Biochemist: The target is a type 1 fimbrial protein from Enterobacteriaceae: MEMKHLNSLLGIALIGSASLANASVTEVNAGTINFNGKVVSPPCVVAQSDNSKNVTLNDVAKNQFYGSGASIASVGQVGSQPAEFTIHLEQCDTSQAQDVTFKFKGETDTSNSEVLKNIAASDAATGVGVALFENDGTTPVKINESTTTPLIIPVGAATGEQTFKADYIATESTVSIGDVLATATFDVTFN

The starting binder is a nanobody: QVQLQESGGGLVQPGGSLRLSCAASGFTFSDAIVNWVRQAPGEGREWVSSINRFGGQKYYADSVKGRFTIARDNVKNTLYLLMDSLKSDDTAVYYCARKEDDNDDFAKAKYSWGQGTQVTVSS

Where do they meet?

Structural biologist: Every structure and binding effect here is a model's prediction, with no assay behind it. Numbering runs sequentially along each chain, not by an antibody scheme. The binder's CDR2 and adjoining framework make backbone hydrogen bonds along the target strand from Ala158 to Thr163. CDR2 side chains cover target residues Pro150 to Pro154, and CDR3 meets the target loop at Pro154 and Val155.

Biochemist: In CDR2, Gln57 lies against target Leu151 and Gln162, hydrogen bonding to Gln162 and the Pro150 backbone. Does changing glutamine 57 to serine damage the interface?

Structural biologist: Yes, predicted binding suffers badly. No reliable pose emerges, but serine is probably too short to bridge both partners.

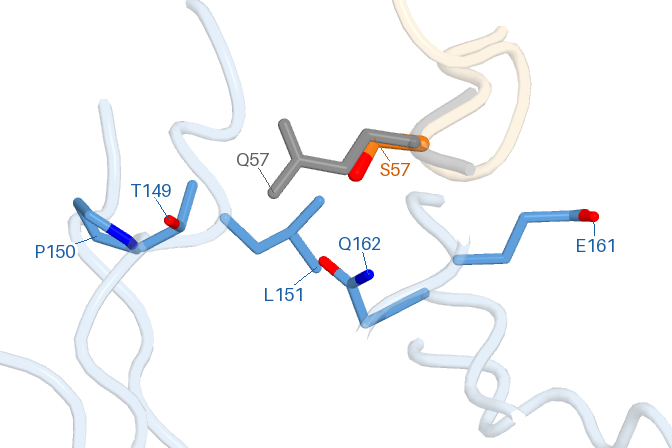
Glutamine 57 (gray) to serine (orange), overlaid on the parent's pose, with target Pro150, Leu151 and Gln162 in blue. Here and below, any dashes link polar atoms that lie close in one sampled model; a bond that most other predictions lack is treated as absent in the text.

Biochemist: CDR2's Tyr59 covers target Leu151 through Pro154 and hydrogen bonds to the Ile152 backbone. With tyrosine 59 to glycine, would binding suffer?

Structural biologist: Yes, modelled binding falls steeply. The binder's placement becomes uncertain, presumably because that hydrophobic stretch loses its cover.

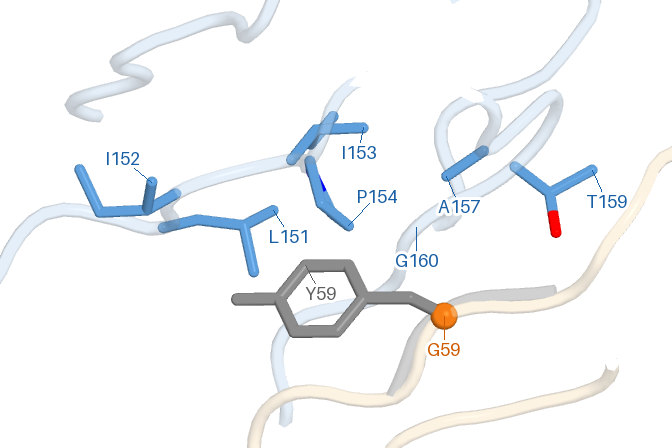
Tyrosine 59 to glycine, overlaid on the parent's pose beside target Leu151 through Pro154.

Biochemist: Is glutamine 57 to tyrosine, replacing the bridge between target Pro150 and Gln162, bad news?

Structural biologist: Yes, predicted binding is far weaker. There is no trustworthy pose; a rigid ring may be unable to mimic the amide's hydrogen bonds.

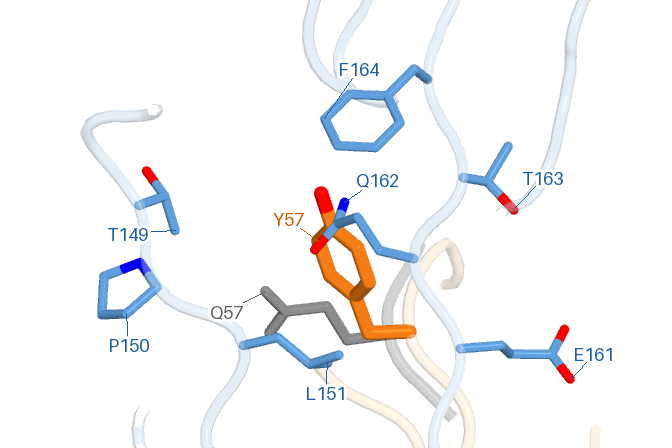
Glutamine 57 to tyrosine, overlaid on the parent's pose near target Pro150 and Gln162.

Biochemist: Would tyrosine 59 to methionine, over target Leu151 through Pro154, be a step backward?

Structural biologist: No, the prediction is more like standing still, and the parent keeps tyrosine. Methionine touches target Ile153 and Pro154 without the hydrogen bond, suggesting that hydrophobic bulk matters most here.

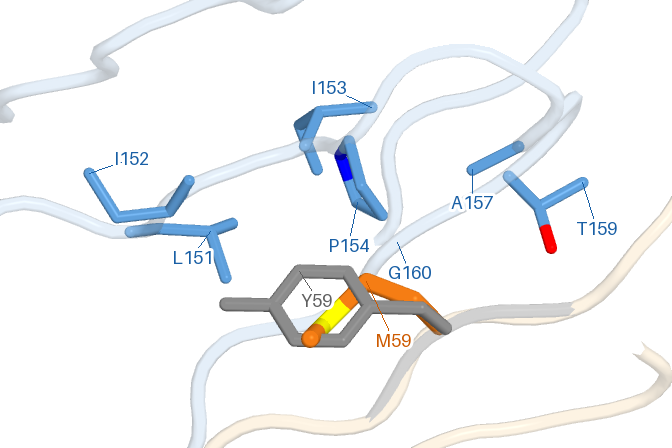
Tyrosine 59 to methionine, with target Leu151 through Pro154.

Biochemist: Does glutamine 57 to leucine, beside target Leu151 and Gln162, harm the interface?

Structural biologist: Yes, binding likely suffers greatly, and no convincing pose remains. Leucine has similar bulk but no polar group, which points to the amide's importance.

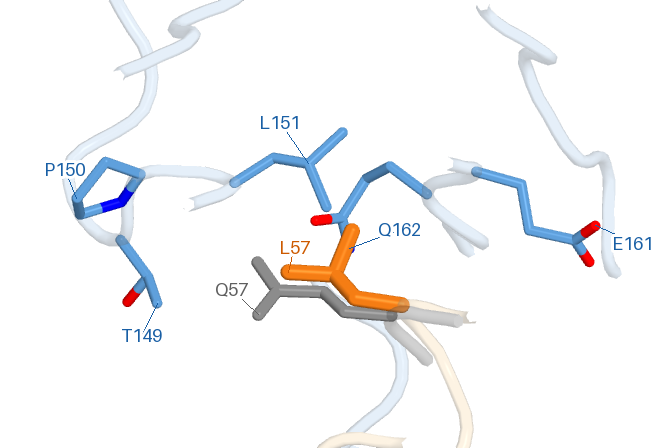
Glutamine 57 to leucine, overlaid on the parent's pose near target Leu151 and Gln162.

Biochemist: CDR2's Gly56 pairs backbones with target Thr163. If we changed glycine 56 to tyrosine, would binding suffer?

Structural biologist: Yes, severely, according to the prediction. The complex has no dependable pose, perhaps because the ring crowds the backbone pairing.

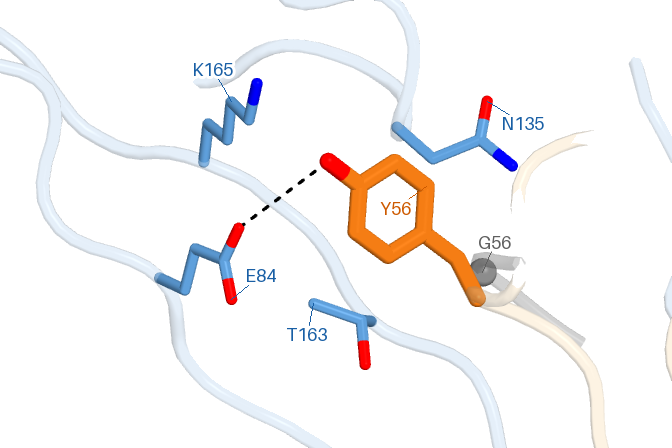
Glycine 56 to tyrosine, with target Asn135 and Thr163.

Biochemist: In CDR3, Asp104 shares a backbone hydrogen bond with target Val155. Is aspartate 104 to leucine bad news?

Structural biologist: No, good news: predicted binding rises sharply, and this variant becomes the parent. Leu104 keeps that bond and nestles against target Ala97 and Ile152, nonpolar neighbors that probably suit it better than a carboxylate. Elsewhere, the binder's Gly56 backbone gains a bond to target Asn135, and its Tyr59 reaches target Gly160.

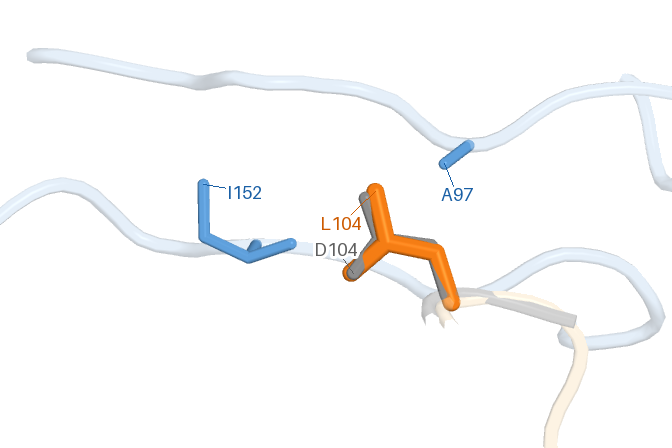
Aspartate 104 to leucine, with target Ala97 and Ile152.

Biochemist: Next door, Asp105 rests against target Val155. Would aspartate 105 to valine be a step backward?

Structural biologist: Yes, computed binding worsens. Valine still touches Val155, while the bond to target Asn135 shifts from the binder's Gly56 backbone to that of Phe54. These contacts don't explain the loss.

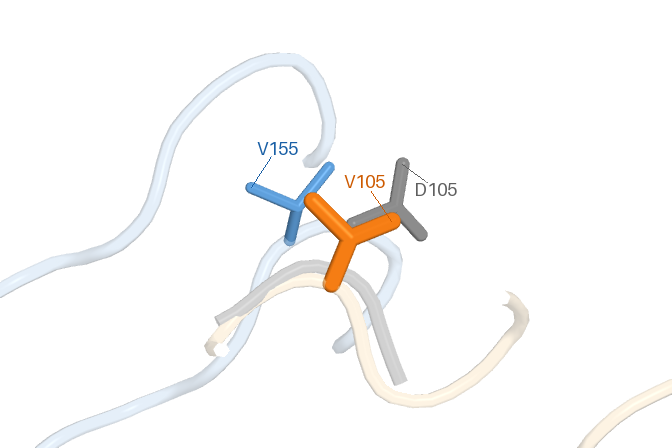
Aspartate 105 to valine, with target Val155.

Biochemist: CDR3's Phe106 sits against target Pro154. Does phenylalanine 106 to tyrosine damage the interface?

Structural biologist: No, it is predicted to benefit binding, and Tyr106 joins Leu104 in the parent. The ring still meets Pro154, and no new contact accounts for the gain.

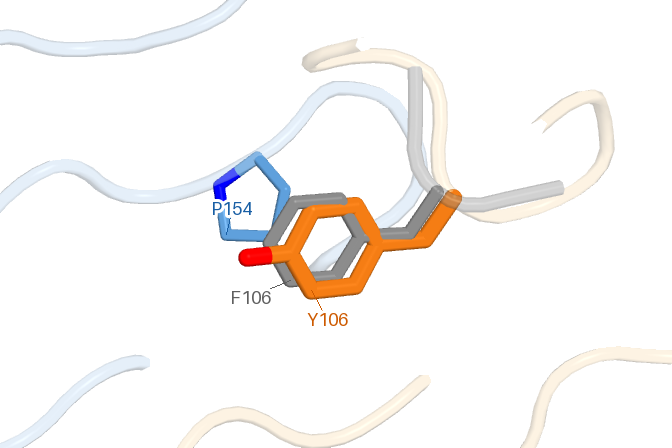
Phenylalanine 106 to tyrosine, with target Pro154.

Biochemist: With aspartate 105 to phenylalanine, at the contact with target Val155, would binding suffer?

Structural biologist: Yes, expected binding drops a long way, with no credible pose. Since valine also loses, this position may prefer a small polar or charged residue.

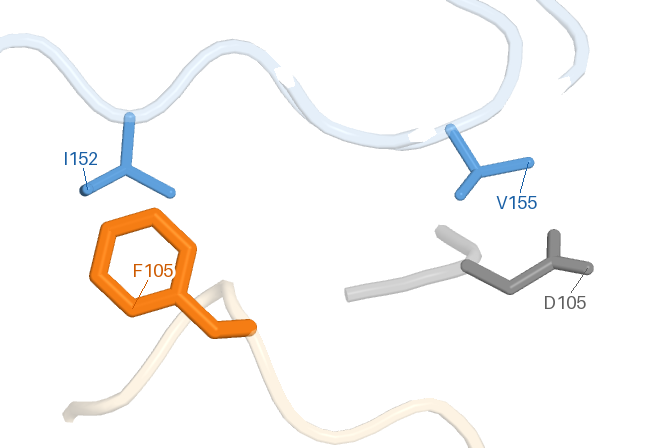
Aspartate 105 to phenylalanine, overlaid on the parent's pose near target Ile152 and Val155.

Biochemist: The parent's Gly56 backbone bonds to target Asn135 and Thr163. Is glycine 56 to glutamine bad news?

Structural biologist: Yes, modelled binding suffers. Glutamine keeps the Thr163 bond but leans on Asn135 instead of bonding to it. A side chain here may hinder close approach.

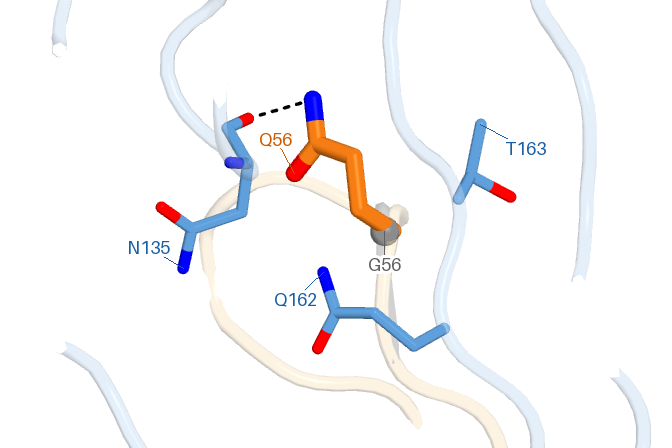
Glycine 56 to glutamine, with target Asn135 and Thr163.

Biochemist: This parent's Gln57 still bridges target Pro150 and Gln162. Would glutamine 57 to serine be a step backward here?

Structural biologist: Yes, predicted binding worsens, though less drastically than before. Serine bonds to Gln162 but loses Pro150 and Leu151. The altered CDR3 may help hold the binder in place.

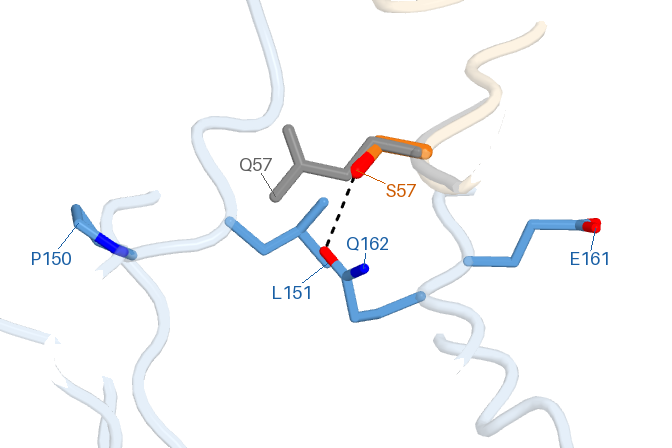
Glutamine 57 to serine, with target Pro150, Leu151 and Gln162.

Biochemist: CDR2's Lys58 lies along target Glu161, and their backbones pair. Does lysine 58 to serine hurt the interface?

Structural biologist: Yes, binding is expected to suffer heavily. The pose is unresolved, but serine plausibly lacks the length and positive charge that complement glutamate.

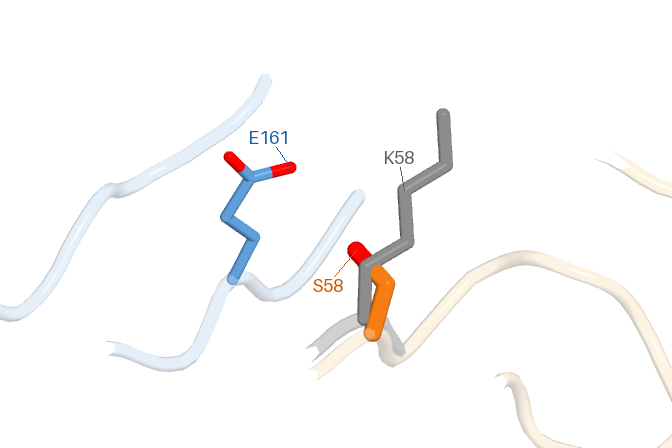
Lysine 58 to serine, with target Glu161.

Biochemist: If the change against target Glu161 were lysine 58 to asparagine, would binding suffer?

Structural biologist: Yes, computed binding declines. Asparagine retains the pairing and packing and even adds a hydrogen bond to Glu161, which apparently cannot replace lysine's charge or reach.

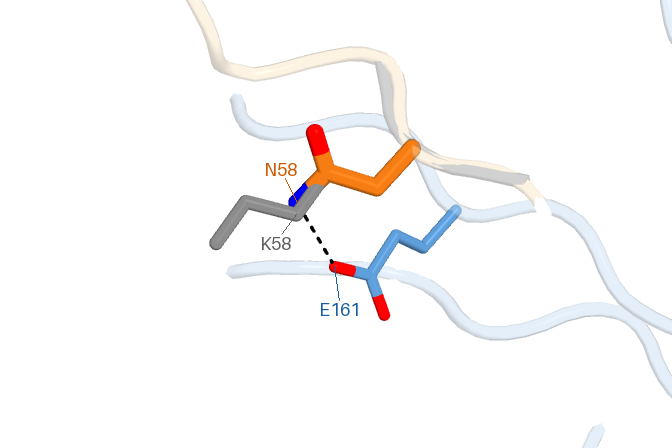
Lysine 58 to asparagine, with target Glu161.

Biochemist: In this parent, CDR2's Phe54 only grazes target Asn135 and Asp136. Is phenylalanine 54 to asparagine bad news?

Structural biologist: No, predicted binding rises, and Asn54 is carried forward. It settles against Asn135, hydrogen bonding through both backbone and side chain. A small amide likely suits this polar loop better than a loosely held ring.

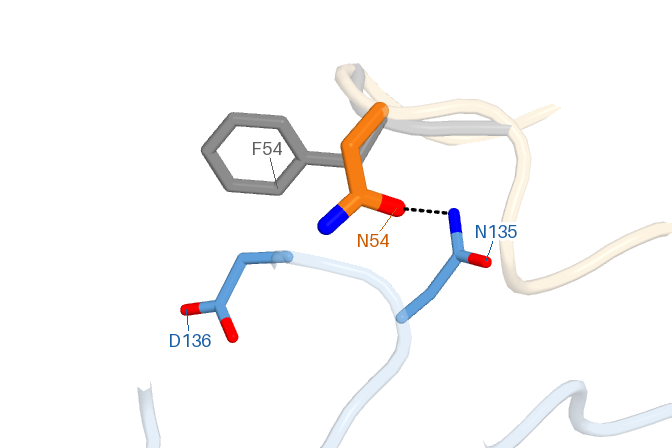
Phenylalanine 54 to asparagine, with target Asn135 and Asp136.

Biochemist: Would glutamine 57 to phenylalanine, replacing the amide bonded to target Pro150 and Gln162, set the binder back?

Structural biologist: Yes, modelled binding is far worse. The ring touches target Thr149, Pro150, Leu151 and Gln162 but makes neither hydrogen bond. The binder's Asn54 also loses its side-chain bond to target Asn135, and its Tyr59 leaves target Gly160. Broader packing seems a poor substitute for the polar bridge.

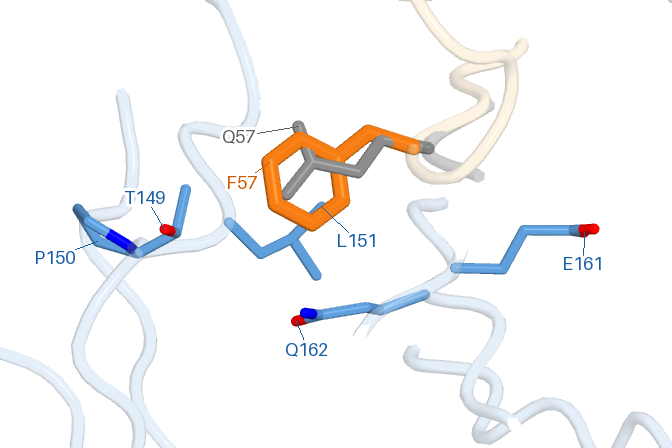
Glutamine 57 to phenylalanine, with target Thr149, Pro150, Leu151 and Gln162.

Biochemist: Does lysine 58 to threonine, alongside target Glu161, damage the interface?

Structural biologist: Yes, predicted binding suffers. Threonine keeps the backbone pairing and trades packing for a hydrogen bond to Glu161, while the binder's Asn54 loses its side-chain bond to target Asn135. Again, length or charge is probably missed.

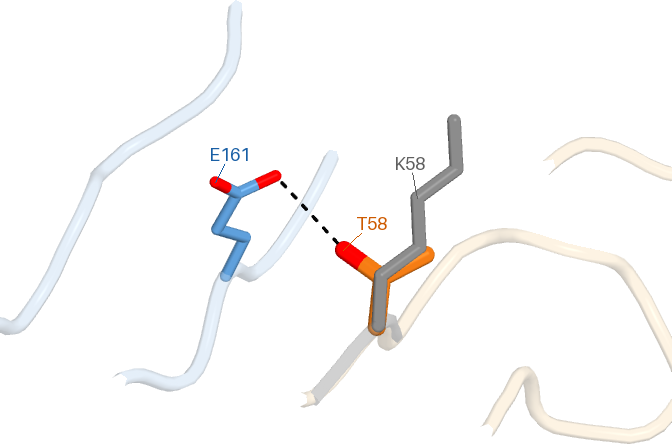
Lysine 58 to threonine, with target Glu161.

Biochemist: The parent's Gly56 now bonds only to target Thr163. With glycine 56 to proline, would binding suffer?

Structural biologist: Yes, the computed loss is large. Proline keeps that bond and presses on target Asn135, but the binder's Asn54 loses its hydrogen bonds there. Bulk and rigidity may both disturb this corner.

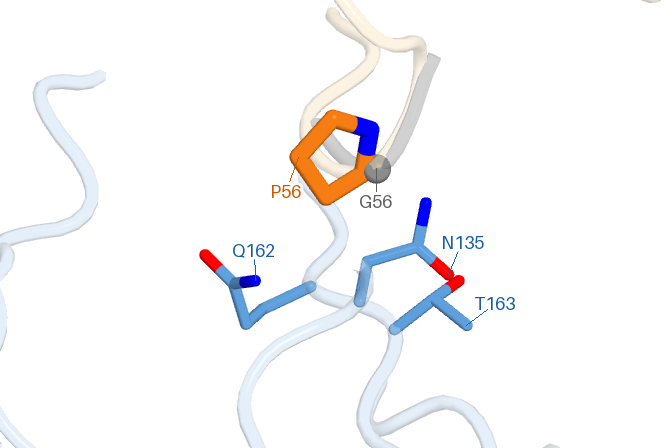
Glycine 56 to proline, with target Asn135 and Thr163.

Biochemist: Which variant comes out best overall?

Structural biologist: The one combining aspartate 104 to leucine, phenylalanine 106 to tyrosine and phenylalanine 54 to asparagine. Its interface is confidently modelled, and it is predicted to bind far better than the start: QVQLQESGGGLVQPGGSLRLSCAASGFTFSDAIVNWVRQAPGEGREWVSSINRNGGQKYYADSVKGRFTIARDNVKNTLYLLMDSLKSDDTAVYYCARKEDDNLDYAKAKYSWGQGTQVTVSS

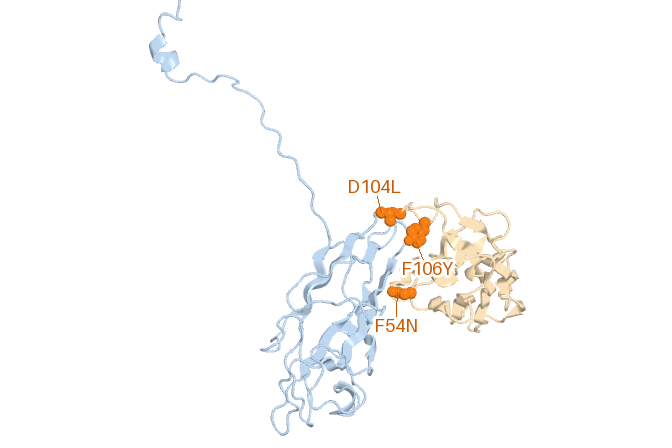
The whole final complex, with the target pale blue, the binder pale orange, and the changed side chains Asn54, Leu104 and Tyr106 as orange spheres.

Biochemist: So what does this target want from a binder?

Structural biologist: The predictions favor backbone pairing with the target strand from Ala158 to Thr163, supported by particular CDR2 side chains. They favor glycine at binder position 56, glutamine at 57 to bridge target Pro150 and Gln162, and lysine at 58 beside target Glu161. Position 59 appears to need hydrophobic bulk, with tyrosine and methionine about equal, and 54 does better with asparagine facing target Asn135.

In CDR3, they favor leucine at 104 against target Ala97 and Ile152, aspartate at 105, and tyrosine at 106 over target Pro154. They argue against adding a side chain at 56, replacing the amide at 57, putting short neutral residues at 58, stripping 59 bare or making 105 hydrophobic.